# Side-chain swaps in a minibinder against a tetratricopeptide repeat protein

The target was a tetratricopeptide repeat protein from Blattabacterium cuenoti.

Target sequence: MNKKKTKVNYLGFLGILSKYPSTKAGNISKYYAGVCYYQLGNYKKSIKMMESFSAKDDILLSSIKYGFIGDAFSQIGNNKEALKNYIKAAEIKENELTTPLYYYKAALLDFYMKRYKHSKYLLKKIEINYPFFLYKKNVEKYLMFIKNKLKISFYEKKPNYSLNFNKIKK

Starting binder: MKLSEDDKEFIERAAAALAEIFRAFSNPNPDPLFGPSPLSDEEMERILEIFAKVLKSLPDRPKAAEEALKLFREMLEEYRRRR

Backbone model:
Amino acid sequence: MNKKKTKVNYLGFLGILSKYPSTKAGNISKYYAGVCYYQLGNYKKSIKMMESFSAKDDILLSSIKYGFIGDAFSQIGNNKEALKNYIKAAEIKENELTTPLYYYKAALLDFYMKRYKHSKYLLKKIEINYPFFLYKKNVEKYLMFIKNKLKISFYEKKPNYSLNFNKIKK
Amino acid sequence: MKLSEDDKEFIERAAAALAEIFRAFSNPNPDPLFGPSPLSDEEMERILEIFAKVLKSLPDRPKAAEEALKLFREMLEEYRRRR
Repeated sequence: MNKKKTKVNYLGFLGILSKYPSTKAGNISKYYAGVCYYQLGNYKKSIKMMESFSAKDDILLSSIKYGFIGDAFSQIGNNKEALKNYIKAAEIKENELTTPLYYYKAALLDFYMKRYKHSKYLLKKIEINYPFFLYKKNVEKYLMFIKNKLKISFYEKKPNYSLNFNKIKK
Repeated sequence: MKLSEDDKEFIERAAAALAEIFRAFSNPNPDPLFGPSPLSDEEMERILEIFAKVLKSLPDRPKAAEEALKLFREMLEEYRRRR
């Protein structure tokens, strides 16, 4: 239901971009075009349009611009750029809504890539700093799963290689 | 209600942000343990409540923010009615 409403809204705004290329309406139309390209599966054009969109001084659109770009890079399989953009989305305009959301997306991407230490780091930031995050229970479950993964990996290492925790804690 | 062009643009930007936030929560990618799931009515209400706090904290457009929140609650009620 929401996807159909979003689809209809975004398809209508491509016409605005052609009529108002140098106005505020022209700028927001770049955002809508970026969303439309994403929905059509053209993730490269989606990224290009989103990068040209100016979210200056907008607390929510600044964050969601980079979060959206992160999602588009993830669809292409460029996980390094996806992670970079999710972190930027979380940190550019900190708030109780988008900051923990995009830390969560970054942490899940790290988890998918089996980068458990960095995933744990991000999930702990959410747990400590955003205790009312909507997906708090999921954060707790991921932290528990990672604890078991790191415990198993620790026991599989030879003792001599596990002595320096300061070098491991990056 | 008489809204300036700047107020209308603010409302449009807020609506775009909320739509994207709903999408981002409803399809967290990747989610290896829980997968994507649609938002419950309770989750959508919580998101809108937090979004309302963020919107009300913005300077200089309390009238536009109030009108935007009225619109967003009507849209959420319509979504529930259609189910």

Every structure and binding outcome here was computed by a model, and none was measured.

## Design 1

Per the model, A16I, D31I, F34T and R82W together probably left affinity unchanged, so the starting binder remained the current lead. Isoleucine 16 reached beyond target Y31 to I28 and L61, but position 31 lost its hydrogen bond to target Y142 and position 34 disengaged. Gains and losses may have cancelled.

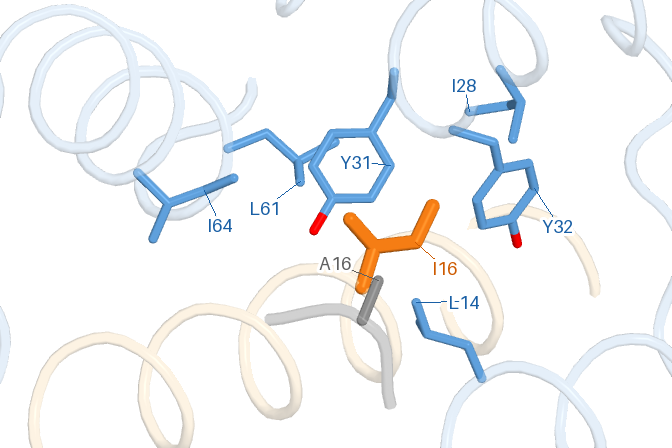
A16I near target I28, Y31 and L61, with the old side chain gray, the new orange and target residues blue. In every panel, a dashed line is a polar contact in that particular model; the text goes by what most predictions agree on, which may be fewer bonds.

## Design 2

For F51L with E78R, predicted binding fell below the current lead, and both were dropped. Leucine 51 still touched target L60 and L97, and position 78 had no stable contact either way. The contacts did not explain the loss, though leucine may have filled the space less fully.

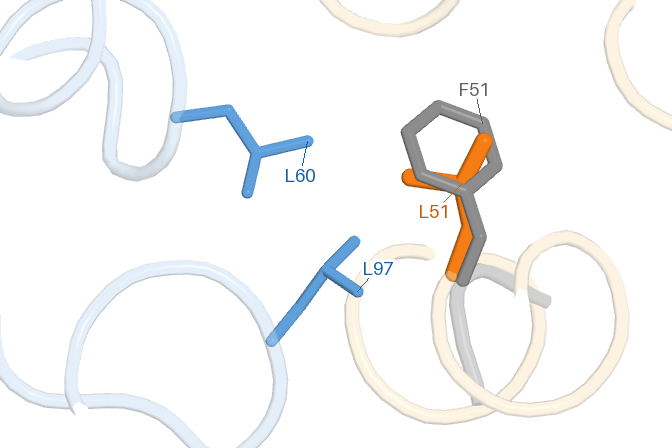
F51L beside target L60 and L97.

## Design 3

It seemed that E12R, A17S, R46L and V54I left predicted affinity where it was, and none was kept. Position 12 exchanged a hydrogen bond to target Y32 for bonds to the backbone of target Y20 and P21. Serine 17 stayed against target L60, while position 46 lost its bond to the target F132 backbone, suggesting an even trade overall.

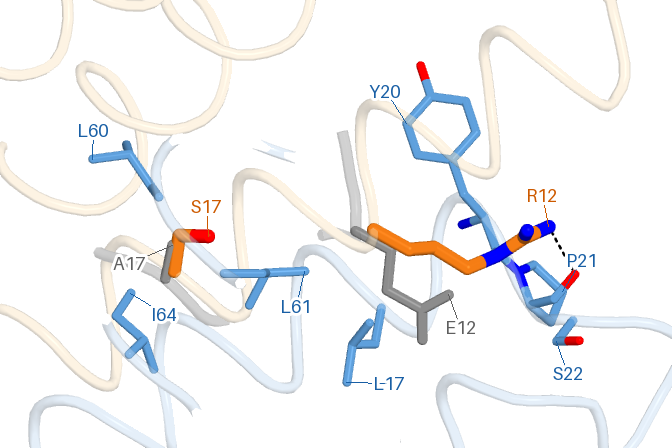
E12R and A17S with target L17, Y20, P21, S22 and L60.

## Design 4

A16I, P38E, L58Y and M75R appeared to help predicted binding, and this design became the current lead. The binder shifted position. Where leucine 58 had touched only target I59, tyrosine added hydrogen bonds to target D58 and the L60 backbone. Isoleucine 16 extended from target Y31 to Y32 and L61.

Previously unengaged positions also joined in: glutamate 38 met target K5, T6 and K7, a positive stretch suited to an acid, and arginine 75 bonded to the backbone of target I16 and S18. No single swap could be credited.

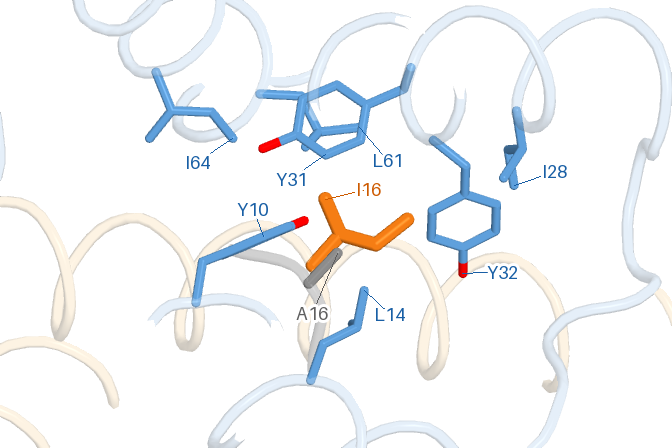
A16I among target Y31, Y32 and L61.

## Design 5

According to the model, E9D and A19V probably did not alter affinity, so the current lead stood. The shorter aspartate stayed beside target K24 but lost the salt bridge. Alanine 19 had nestled against target Y10, F13 and L14, whereas valine only grazed Y10. New bonds from binder E12 to target S22 may have compensated.

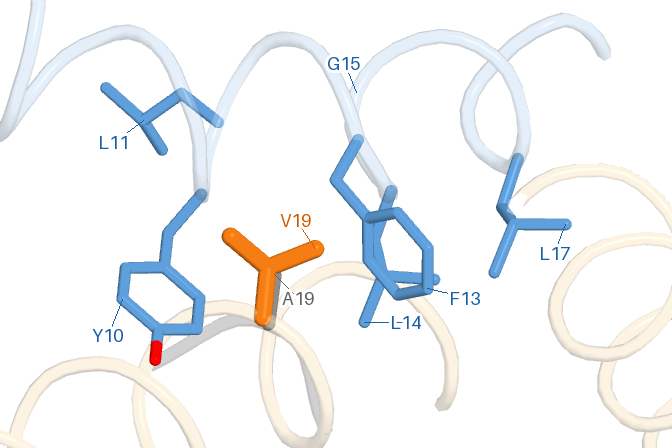
A19V near target Y10, F13 and L14.

## Design 6

With A19F, P28W, P36Y and V54N, the result was a large loss in predicted binding, and the set was discarded. Phenylalanine 19 met target N9 and F13, position 28 moved from target Y104 to Y38, and asparagine 54 gave up valine's contacts with target L60 and N95. The binder shifted, perhaps because of the bulky rings or the polar amide replacing a nonpolar contact.

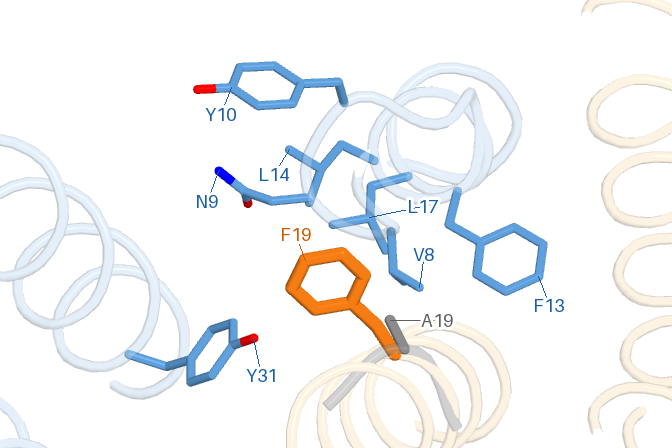
A19F with target N9, Y10, F13 and L14.

## Design 7

A19G and A24V seemed to leave predicted affinity higher, and both joined the current lead. Alanine 24 had reached only target L101, while valine also met Y102 and K105. Glycine 19 merely brushed target Y10, L11 and L14. Valine plausibly buried more surface and glycine may have eased a tight fit, but neither was tested alone.

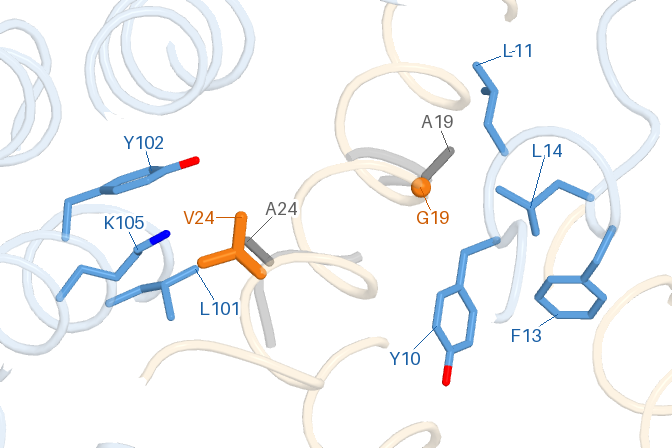
A24V and A19G with target Y10, L14, L101, Y102 and K105.

## Design 8

D6F, I11L, A17G and R23K appeared to hurt predicted binding badly and were rejected. Position 23 lost its salt bridge to target D71 and lay against target Y10, glycine 17 lost target L60, and the binder moved. Lysine keeps arginine's charge but has less reach and fewer hydrogen-bond donors, which may have mattered. Another glycine could also have loosened the first helix.

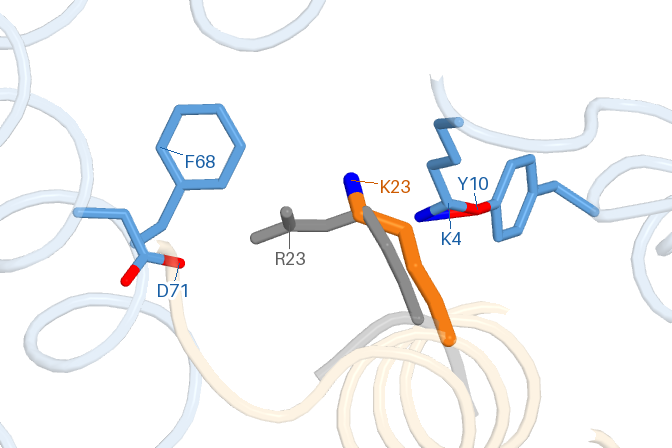
R23K with target Y10, F68 and D71.

## Design 9

Per the model, F25L, P30G, S40Q and L71M probably lowered affinity, so none was retained. Leucine 25 preserved the backbone hydrogen bond to target Y135 but lost the ring's contacts with target L97 and F133. Glycine 30 largely released target L108, L109 and Y112, and methionine 71 left target I16, K19 and Y20. Thinner packing was a likely cause.

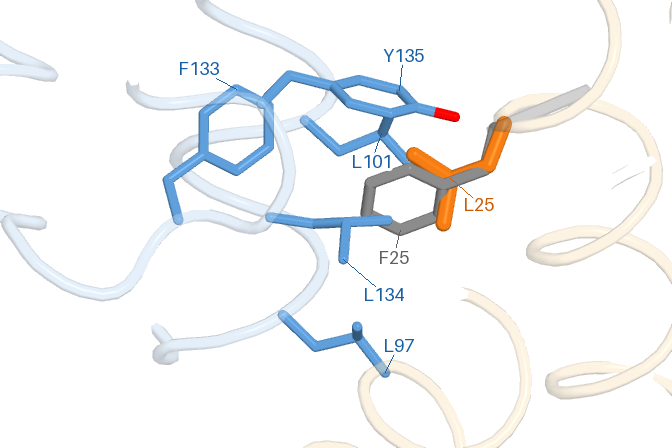
F25L among target L97, L101, F133, L134 and Y135.

## Design 10

For E38K, L39W, I50V and Y79L, computed binding fell far below the current lead, which stayed. Lysine 38 lost target V8, possibly repelled by the target's lysine-rich N-terminus. Tryptophan 39 lost both the packing and the backbone hydrogen bond to target Y10. Positions 50 and 79 kept their partners, making the loop swaps the likelier culprits.

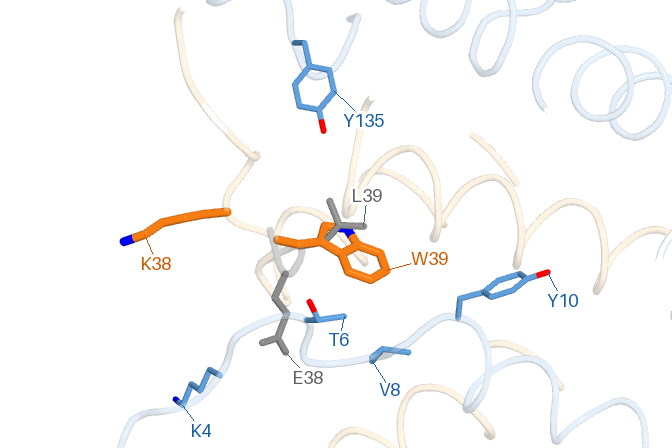
L39W and E38K near target K4, T6, V8 and Y10.

## Design 11

It seemed that S26R and D31Y left modelled affinity about the same, and neither was adopted. Tyrosine 31 kept target Y112, added L109 and hydrogen-bonded to N79, while position 26 lost a faint touch on target Y10. The added contacts brought no evident benefit.

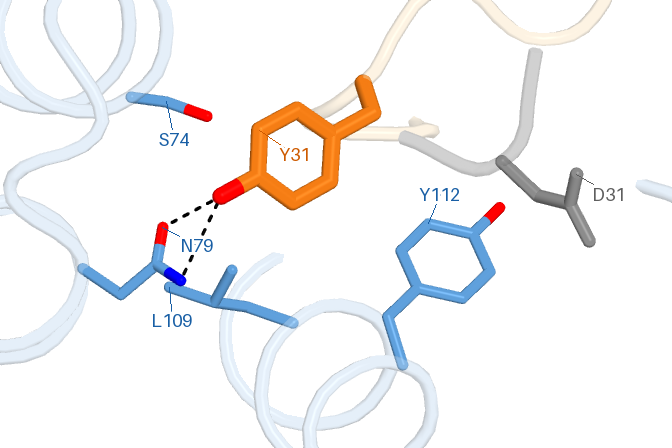
D31Y near target N79, L109 and Y112, with the old binder overlaid on the new pose.

## Design 12

I21L, F34L, R46P and F72I looked very harmful to predicted binding and were set aside. Leucine 21 kept target I64 and L97 but lost T98, and isoleucine 72 only skimmed target I16, where phenylalanine had rested. These modest changes hardly explained so large a drop. Proline 46 still touched target L134 but, lacking a backbone NH, may have disrupted the second helix.

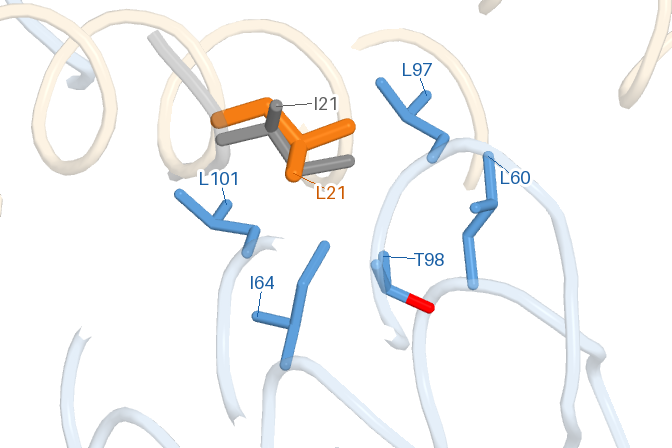
I21L beside target I64, L97 and T98.

## Design 13

The model suggested that P28L, P30S, L33P and I50V probably did not change affinity, so the current lead held. Leucine 28 spread from target Y104 to K105 and Y135. Serine 30 disengaged, but proline 33 took over target L108 and Y112, suggesting that this loop could redistribute its contacts. Valine 50 retained target E96 and L97.

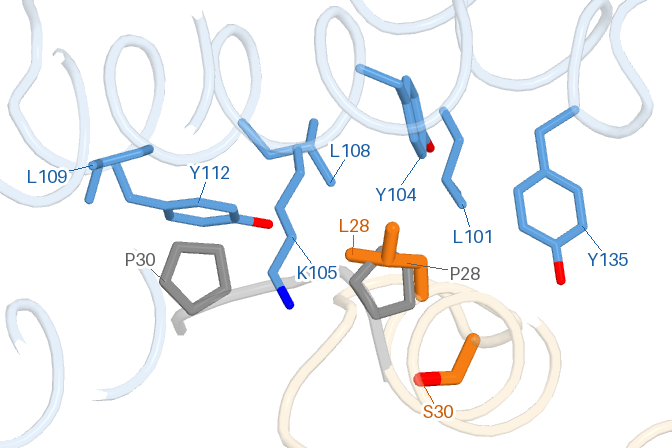
P28L and P30S with target Y104, K105, L108, Y112 and Y135.

## Design 14

For I21Y, N29I, P36Y and R75G, the prediction was a large loss of binding, and all were dropped. Tyrosine 21 bonded to the target L97 backbone but left I64 and T98, perhaps too large for isoleucine's niche. The binder shifted, and positions 29 and 75 lost their respective hydrogen bonds to target Y142 and the L14 backbone.

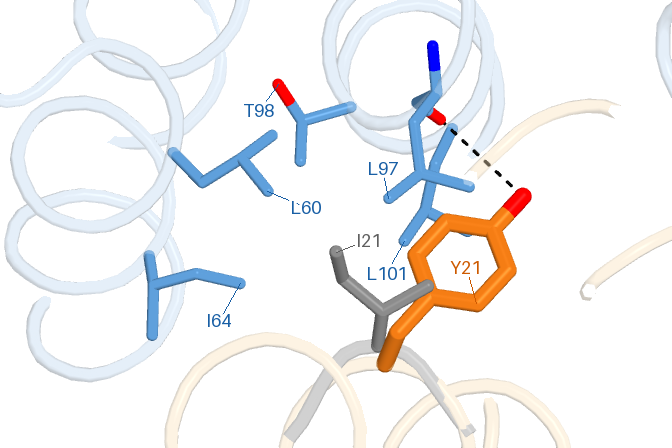
I21Y among target I64, L97, T98 and L101.

## Design 15

N29T and Y58I seemed to leave predicted affinity lower and were not kept. Isoleucine 58 still touched target I59 but lost tyrosine's hydrogen bonds to target D58 and the I59 and L60 backbone. Threonine 29 lost the bond to target Y142, so either swap could have been responsible.

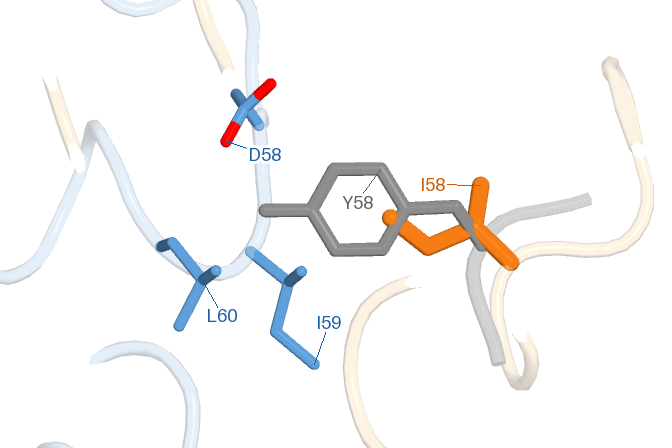
Y58I beside target D58, I59 and L60.

## Design 16

Y58F and E67R appeared to hurt predicted binding, leaving the current lead in place. Phenylalanine, which is tyrosine without the hydroxyl, kept contact with target I59 but made no hydrogen bonds. This again pointed to the hydroxyl, although position 67 also lost its bond to target Y20.

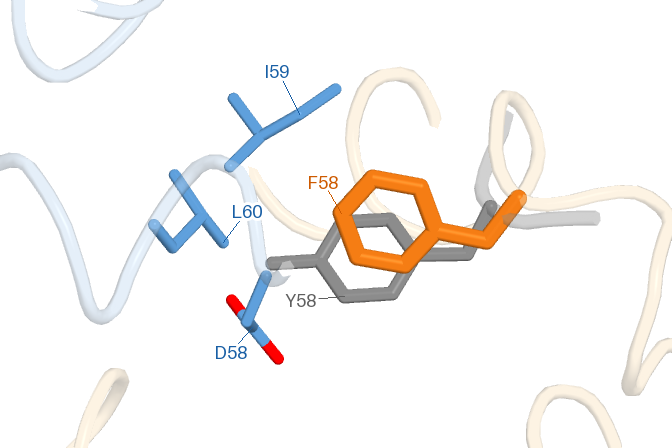
Y58F beside target D58, I59 and L60.

## What this target wants from a binder

Design 7 was the best overall, carrying A16I, A19G, A24V, P38E, L58Y and M75R. Its predicted binding was far better than the starting binder's, and its interface was modelled with confidence.

Final binder: MKLSEDDKEFIERAAIALGEIFRVFSNPNPDPLFGPSELSDEEMERILEIFAKVLKSYPDRPKAAEEALKLFRERLEEYRRRR

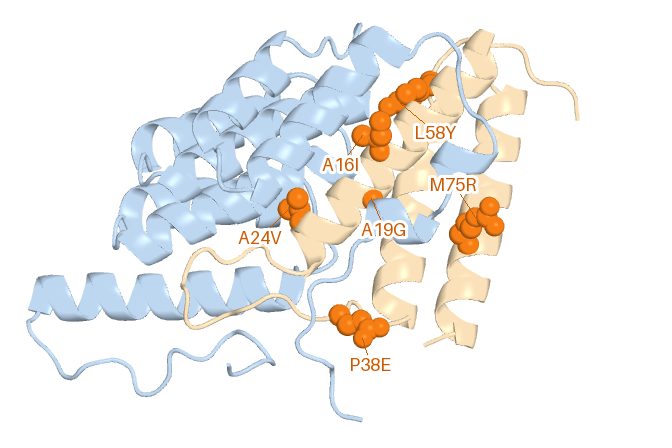
The whole final complex, with the target pale blue, the binder pale orange and side chains changed from the start as orange spheres.

Because swaps came in groups, preferences at single positions remained inferences. The predictions favored a nonpolar face on the binder's first helix: I16 against target Y31, Y32 and L61, I21 against target I64, L97 and T98, and V24 and aromatic F25 around target L101. Binder F51 and V54 covered target L60, and binder L71 and F72 covered target I16.

Around that core, they favored a hydroxyl-bearing ring at binder position 58 for target D58 and the nearby backbone, arginine at 23 for target D71, and arginine at 75 for the target L14 backbone. Binder E38 and L39 suited the target's N-terminal stretch, and position 19 did best when small.

The binder's loop from 28 to 34 tolerated several swaps without improving. The predictions disfavored sets that put bulky rings at binder positions 19, 21 or 39, lysine at 23 or 38, asparagine at 54, or proline within the second helix.